Biochemist: The target is a bacterial protein, a putative toxin-antitoxin system toxin component of the PIN family.

Target sequence: MKVVIDTNVIISAALGSQTCSEVILIAIKNAQIIEPNIVSVELSRFCEKLERKQQSDDKIKKIKNFFAVFLSFCVLKNPKKILNLSTDKPDNLFLSLSLEENAVYVTGDKNALAFAKENKIKATSPVDFMKKNN

Starting minibinder: NDDDARPKLTKKQFDKLYKILLKLLRAFADDDDDDDDDVGFTPEVIEILQKVFENKLENYDDDGDDDDNEALEHELRFLRDVIEDN

Predicted starting complex, target first:
């Protein structure tokens, strides 16, 4: 199966979320993880935010190590067609890629889940992903 | 075929990266600042990561979009920072 994982799920795992951590572990073992190119930019920006907040150097190092290893398991690519259904709505790059790849989009964003349902894009929350794949 | 669900890694290389990922995720969940266990990368792990990123560079499509180059630069930055910190 193919999955696209919301950047916030990856960040939540780095911040200690047990559910998001299990999602990532299961996805690496059992799925092809596909991410839009912007995911690396968003992860980099999160690391810069932690540095500006003067978080522990050791903690930031561990988070950077996690992101580097996670990205090594991913196929990064952009969708060829971007959904333009609303300018104020969920991350169109992630949803467009999920539709194009026939992948399951994993996100805790309720607006994105509702939008995916309306557009027949496969999407699930981290909790529901765990129920289906455990 | 190109239908491999994972990067082109041997089972041993995959297992080494997975084990480190698992250790890092457990460290995040166990927010114990007294843990001085070294989760740094060995030279072997650094070599595996470099090989994976080199393979991604070789598979980079030559239809050269500036946005694709920016994302690749961010990925290489993560790798460079990891090497310098380990």
């Amino acid at each position: 199966m193919k999955v696209v994982i919301d950047t916030n799920v990856i960040i939540s795992a780095a911040l200690g979320s047990q559910t998001c951590s299990e999602v990532i572990l299961i996805a690496i073992k059992n799925a092809q993880i596909i991410e839009p190119n912007i995911v690396s930019v968003e992860l980099s920006r999160f690391c810069e935010k932690l540095e500006r907040k003067q978080q522990s150097d050791d903690k930031i190092k561990k988070i950077k190590n996690f992101f580097a290893v996670f990205l090594s398991f991913c196929v990064l690519k952009n969708p060829k067609k971007i959904l333009n259904l609303s300018t104020d709505k969920p991350d169109n790059l992630f949803l467009s890629l999920s539709l194009e790849e026939n992948a399951v989009y994993v996100t805790g964003d309720k607006n994105a889940l509702a939008f995916a349902k309306e557009n027949k894009i496969k999407a699930t929350s981290p909790v529901d992903f765990m129920k289906k794949n455990n | 075929n190109d239908d491999d669900a994972r990067p082109k890694l041997t089972k041993k290389q995959f297992d080494k990266l997975y084990k480190i990922l698992l250790k890092l995720l457990r460290a995040f969940a166990d927010d114990d600042d007294d843990d001085d266990d070294d989760v740094g990368f060995t030279p072997e792990v650094i070599e595996i990561l470099q090989k994976v990123f080199e393979n991604k560079l070789e598979n980079y499509d030559d239809d050269g979009d500036d946005d694709d180059n920016e994302a690749l630069e961010h990925e290489l930055r993560f790798l460079r920072d990891v090497i310098e910190d380990n």

Structural biologist: Every structure here, and every verdict on binding, comes from computation rather than measurement.

Biochemist: What happens when the binder's Asp68 goes to Glu?

Structural biologist: Computed binding holds level. Asp68, in a loop, hydrogen-bonds to the target's Asn78, whereas the longer Glu finds no lasting partner. The binder's Pro7 also leaves the target's Phe73. Neither contact seems essential, and the starting design remains the parent sequence, the one on which the next variant is built.

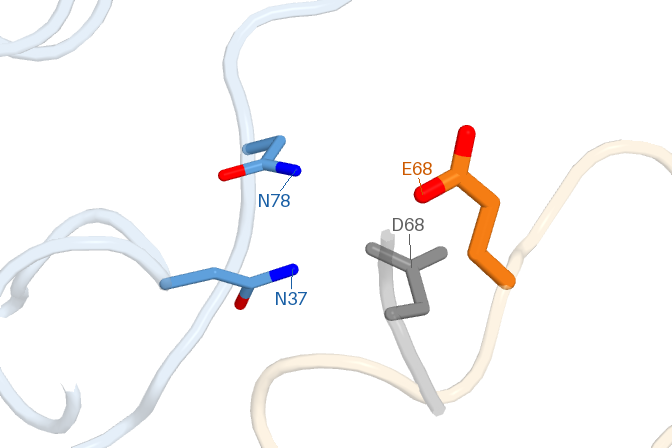
Asp68 to Glu near the target's Asn37 and Asn78, with the old side chain gray, the new one orange and target residues blue. Here and below, any dashes link polar atoms that lie close in one sampled model; the text counts only contacts that most of the models share.

Biochemist: And Asn86 to Ser, at the binder's C-terminus?

Structural biologist: There is no real change in computed binding. Asn86 hydrogen-bonds to the target's Asn65, while the shorter Ser only brushes Lys61. The backbone bond from binder Ala71 to target Ser40 also disappears. A hydrogen bond at a flexible chain end probably contributes little, and Ser is not kept.

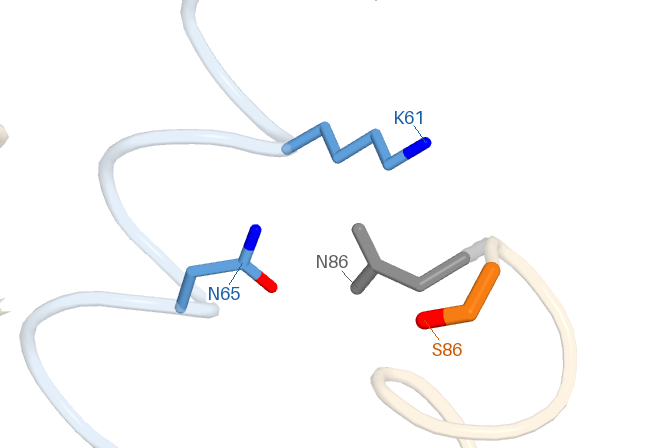
Asn86 to Ser, with the target's Lys61 and Asn65.

Biochemist: What about Tyr18 to Val in the binder's first helix?

Structural biologist: Computed binding stays about the same, so Tyr stays too. Its ring lies against the target's Leu25, Ile28 and Lys29, whereas Val just grazes Ile28, Lys29 and Phe73. Binder residues 7, 21 and 25 also give up some contact. The ring covers plenty of surface, but apparently the interface can manage without it.

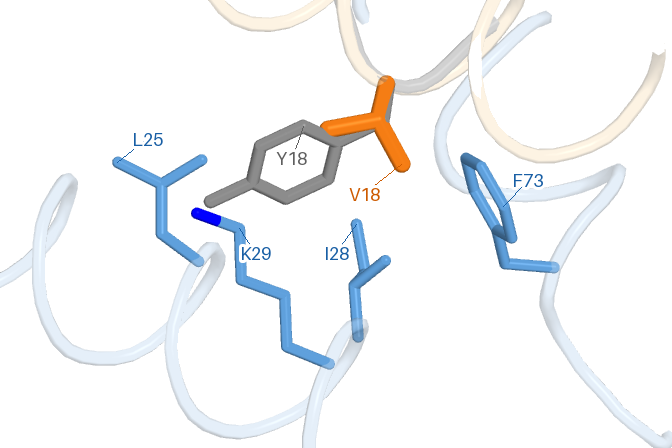
Tyr18 to Val, with the target's Leu25, Ile28, Lys29 and Phe73.

Biochemist: How does Ala71 to Gly fare, early in the third helix?

Structural biologist: Computed binding goes up, and this variant becomes the parent sequence. Ala71 rests against the target's Asn37 and makes a backbone hydrogen bond to Ser40, and Gly retains only that bond. Nearby, binder Glu70 now meets target Val41, His74 meets Ser44, and Glu75 meets Leu71, although the contacts from binder Val39 to Lys62 and Asn86 to Asn65 are lost. Gly usually costs helix stability, but removing the methyl group may let this helix settle more closely against the target.

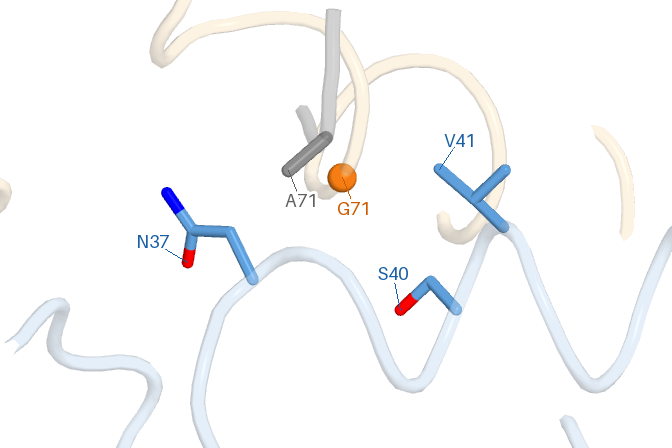
Ala71 to Gly, with the target's Asn37, Ser40 and Val41.

Biochemist: What comes of Leu22 to Gln together with Leu79 to Ile?

Structural biologist: The pair takes computed binding up, so both join Gly71 in the parent sequence. In the first helix, Gln22 leans on the target's Leu25 just as Leu did. In the third, Leu79 hardly reaches the target's Ala68, while Ile sits against it. Binder Lys56 also gains contact with target Ser72, and binder Leu72 with Asn37 and Leu76. Ile branches nearer the backbone and may fit better against the small alanine, but the substitutions arrive together, so neither can take the credit.

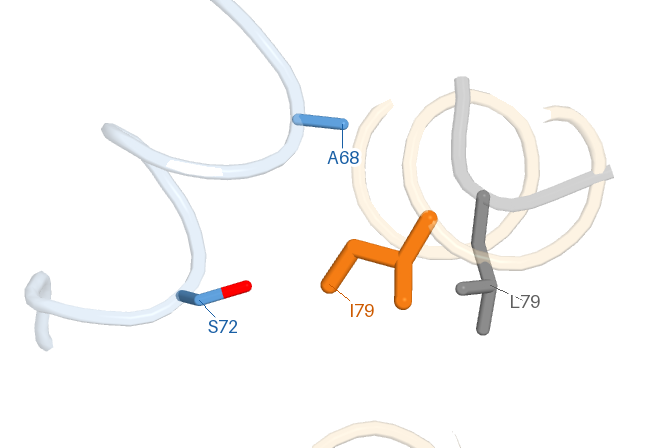
Leu79 to Ile, with the target's Ala68 and Ser72.

Biochemist: Staying in that helix, what does Phe78 to Val do?

Structural biologist: Computed binding goes down sharply, and Phe is retained. Its ring nestles among the target's Leu43, Ser44, Cys47, Lys64, Phe67, Ala68 and Leu71, of which Val reaches only Ser44, Phe67 and Ala68. Binder Gly71 loses its bond to Ser40, and Leu72 leaves Asn37 and Leu76. New salt bridges, from binder Arg77 to target Glu48 and binder Asp81 to target Lys64, do not make up the loss. I infer that the ring anchors the helix in a largely hydrophobic pocket that Val cannot fill.

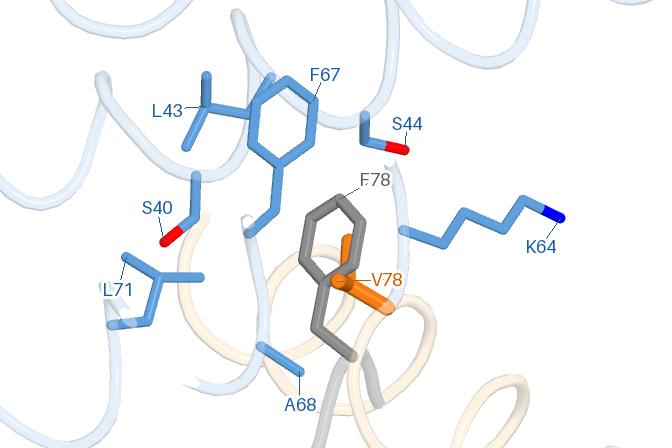
Phe78 to Val, with target residues including Leu43, Ser44, Phe67, Ala68 and Leu71.

Biochemist: And Asp3 to Tyr, near the binder's N-terminus?

Structural biologist: Down goes computed binding, so Asp stays. Neither residue has a consistent contact with the target. Elsewhere, binder Val39 regains target Lys62 and Asn86 regains its bond to Asn65, so the contacts do not explain the decline.

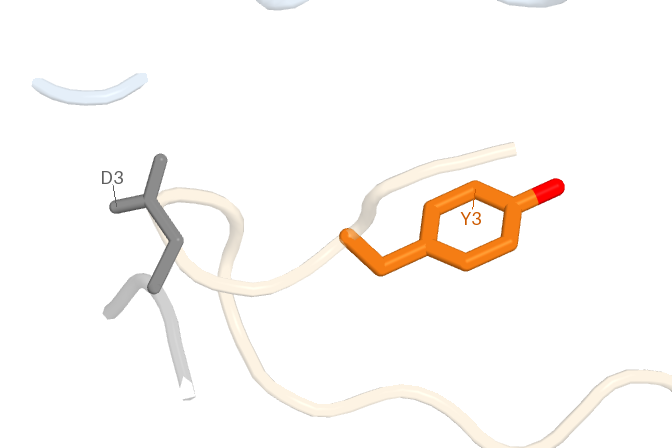
Asp3 to Tyr, with the old binder laid onto the new pose and no target residue close enough to draw.

Biochemist: Suppose Phe14 goes to Arg, along with Asp68 to Glu?

Structural biologist: Computed binding is essentially unchanged, and neither is adopted. Phe14, in the first helix, touches the target's Ile28 and Phe73. Arg still lies against Phe73 and hydrogen-bonds to the backbone of Ile28. In the current parent sequence, residue 68 bonds through its backbone to target Asn37, and Glu preserves that. Binder Lys56 slips off target Ser72 without evident cost.

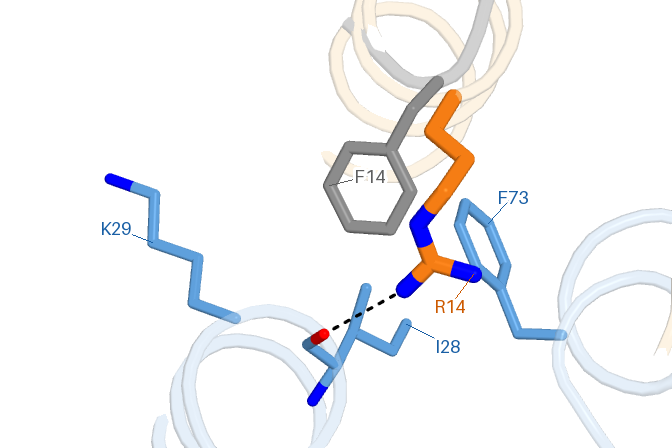
Phe14 to Arg, with the target's Ile28, Lys29 and Phe73.

Biochemist: What about Leu17 to Met, one turn along the first helix?

Structural biologist: With Met, computed binding goes down, and Leu is kept. Leu17 contacts the target's Phe73, and Met reaches both Phe73 and Val69. Binder Val39 and Val82 pick up target Lys62 and Lys64, but Leu21 loses Phe70, Glu70 loses Val41 and His74 no longer rests against Ser44. The longer, more flexible side chain may shift the binder enough to disturb the fit of two helices.

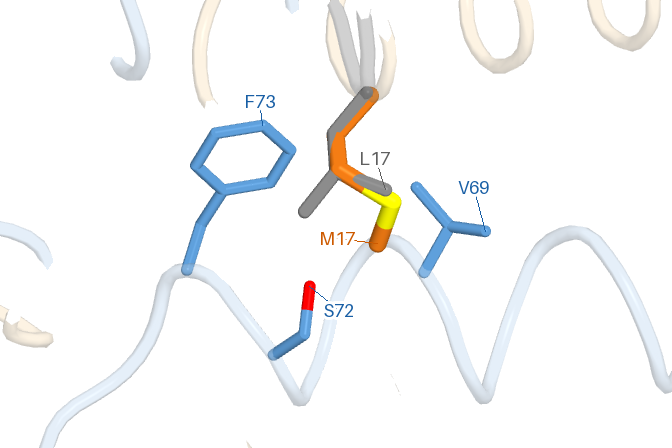
Leu17 to Met, with the target's Val69, Ser72 and Phe73.

Biochemist: How about Asn55 to His combined with Asp68 to Glu?

Structural biologist: The pair leaves computed binding where it is and is not carried forward. Position 55, in the binder's second helix, stays clear of the target as either Asn or His, and Glu68 keeps the backbone bond to target Asn37. Neither substitution gives the interface anything new.

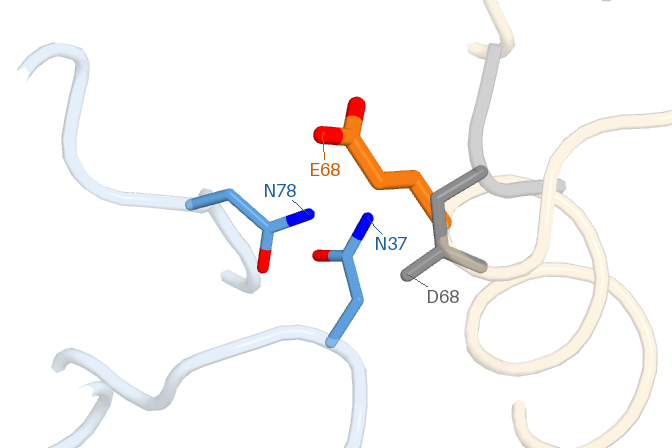
Asp68 to Glu, with the target's Asn37 and Asn78.

Biochemist: And Asp37 to Gly, in the binder's long acidic loop?

Structural biologist: Computed binding hardly moves, so the parent sequence stands. Neither Asp nor Gly engages the target, and the only addition is a distant contact between binder Arg6 and target Gln32. One charge in such an acidic stretch seems dispensable.

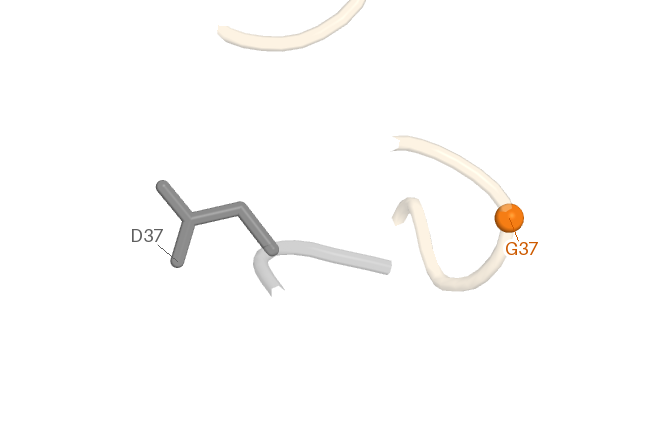
Asp37 to Gly, with the old binder overlaid on the new pose and no target residue within drawing range.

Biochemist: What does Asp68 to Glu do alone in the current parent sequence?

Structural biologist: It makes no appreciable difference to computed binding, and Asp remains. Both residues bond to the target's Asn37 through the backbone, which an extra methylene in the side chain need not disturb.

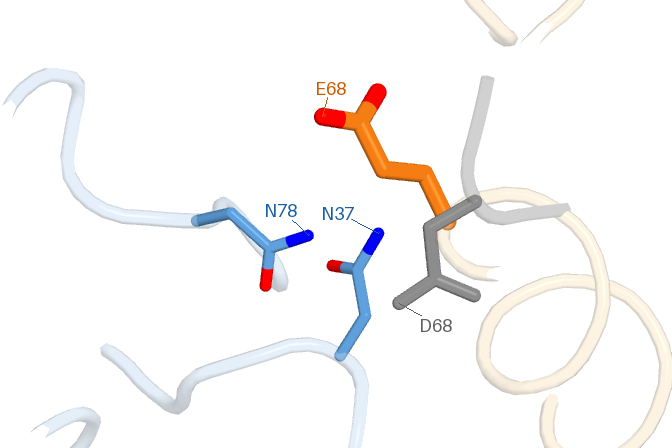
Asp68 to Glu, shown beside the target's Asn37 and Asn78.

Biochemist: What happens with Phe28 to Ile in the first helix?

Structural biologist: Computed binding goes down, so Phe keeps its place. Ile touches the same target residues as the ring: Ala14, Lys62, Ile63 and Phe66. Its neighbors shift, however. Binder Leu21 trades the target's Ile28 and Phe70 for Leu25, and binder Ala27 takes over from Leu24 against Lys62. A broad, flat ring probably fills this site and positions the helix better than a smaller branched chain, even with the same partners.

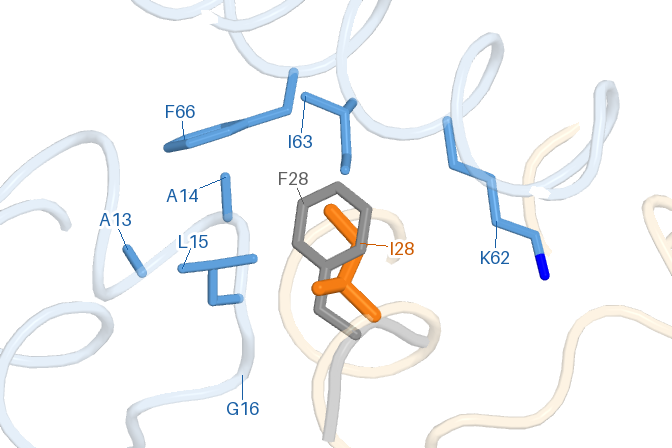
Phe28 to Ile, with target residues including Ala14, Lys62, Ile63 and Phe66.

Biochemist: And Asp3 to Tyr together with Asp37 to Gly?

Structural biologist: This combination sends computed binding down and is set aside. Neither loop position holds on to the target before or after, and binder Asn86 regains its bond to target Asn65. Tyr3 is the likelier cause, since it lowers computed binding alone and Gly37 does not, but the contacts offer no mechanism.

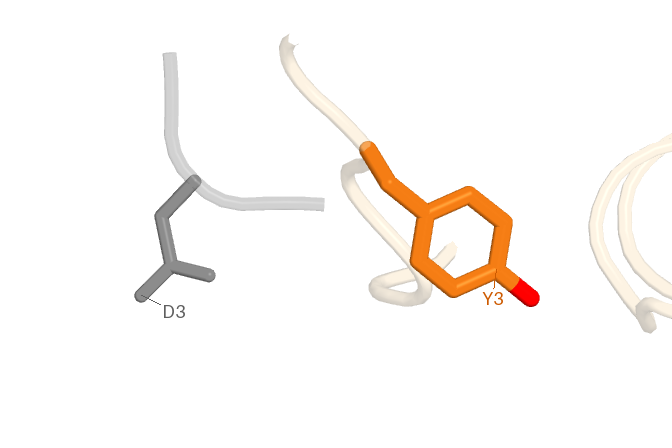
Asp3 to Tyr, with the old binder superposed on the new pose and no target residue near enough to show.

Biochemist: What about Asp4 to Gly with Tyr18 to Ala?

Structural biologist: Computed binding comes out much the same, and the parent sequence is unaltered. Asp4, in the N-terminal loop, skims the target's Val75, and Gly loses that touch. Ala18 gives up the ring's contacts with Leu25, Ile28 and Lys29, only brushing Ile28 and Phe73, while binder Leu24 leaves target Lys62. As with Val, position 18 seems not to need bulk.

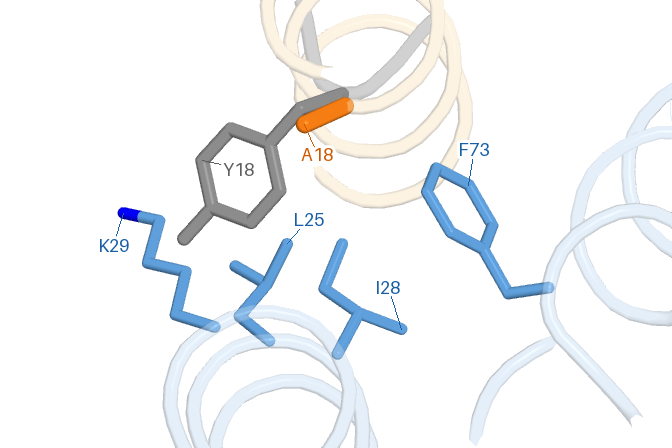
Tyr18 to Ala, with the target's Leu25, Ile28, Lys29 and Phe73.

Biochemist: How does Phe14 to Arg do by itself?

Structural biologist: Computed binding is steady, and Phe stays. Arg again keeps the contact with the target's Phe73 and exchanges the nonpolar contact with Ile28 for a hydrogen bond to its backbone. Its long stem can cover hydrophobic surface while its tip finds a polar partner, which appears to be an even trade.

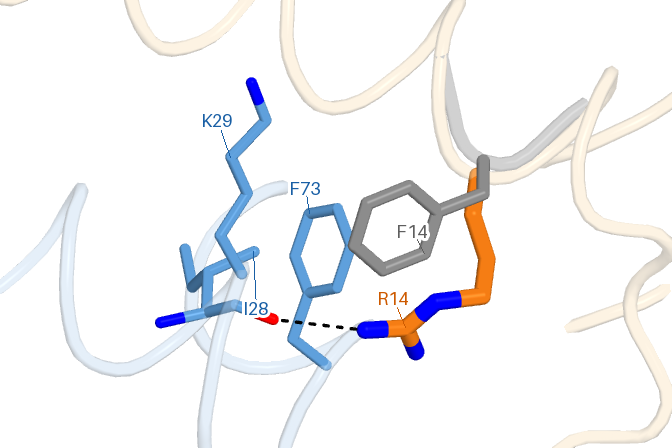
Phe14 to Arg, shown beside the target's Ile28, Lys29 and Phe73.

Biochemist: And Asp3 to Ser?

Structural biologist: No meaningful shift appears in computed binding, so Ser is not adopted. Like Asp, it forms no lasting contact with the target. Since Ser also removes the charge, the decline with Tyr probably reflects something about that large aromatic side chain instead.

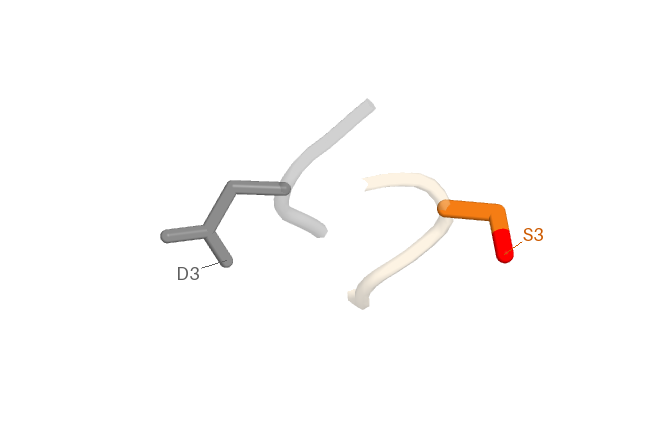
Asp3 to Ser, with the old binder laid over the new pose and no target residue close enough to appear.

Biochemist: What does the binder's Leu25 to Ala do?

Structural biologist: Computed binding stays roughly level, and Leu is retained. From the first helix, it contacts the target's Ala13, Ser21, Leu25 and Phe66, whereas Ala only grazes Ser21 and Phe66. Binder Leu21 moves from target Ile28 to target Leu25, perhaps partly compensating, and binder Arg6 reaches Gln32.

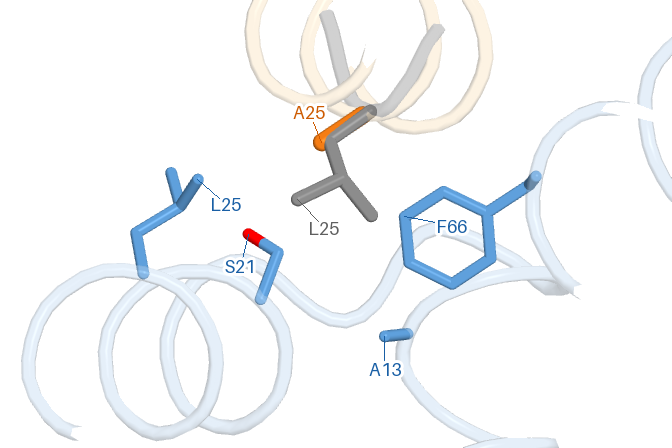
Binder Leu25 to Ala, with the target's Ala13, Ser21, Leu25 and Phe66.

Biochemist: Which design comes out best overall?

Structural biologist: The one carrying Leu22 to Gln, Ala71 to Gly and Leu79 to Ile. Its computed binding is far above that of the starting design, and its interface is predicted with confidence.

Final sequence: NDDDARPKLTKKQFDKLYKILQKLLRAFADDDDDDDDDVGFTPEVIEILQKVFENKLENYDDDGDDDDNEGLEHELRFIRDVIEDN

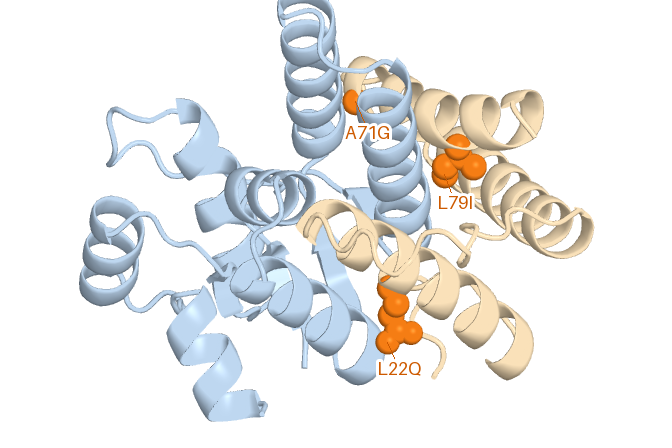
The whole final complex, with the target pale blue, the binder pale orange and the side chains that differ from the start as orange spheres.

Biochemist: So what does this target want from a binder?

Structural biologist: The predictions favor two helices, each with an aromatic anchor. In the binder's third helix, Phe78 fills the pocket around the target's Leu43, Phe67 and Leu71. That helix also does better with Gly at 71, beside target Ser40, and with Ile79 against target Ala68, though Ile is only seen paired with Gln22. In the first helix, the predictions favor Phe28 against the target's Ile63 and Phe66, and Leu17 against Phe73. Binder Leu21 and Leu24 extend that hydrophobic face, but are never varied.

There is more freedom at binder position 14, which accepts Arg, at 18 and 25, which tolerate small side chains, and at 37, 55, 68 and 86, where the substitutions tried make little difference. The predictions argue against replacing either anchor with a smaller branched residue, above all Phe78, and against Met at 17 or Tyr at 3. They favor a close fit at the anchors over added salt bridges or a hydrogen bond at the chain's end.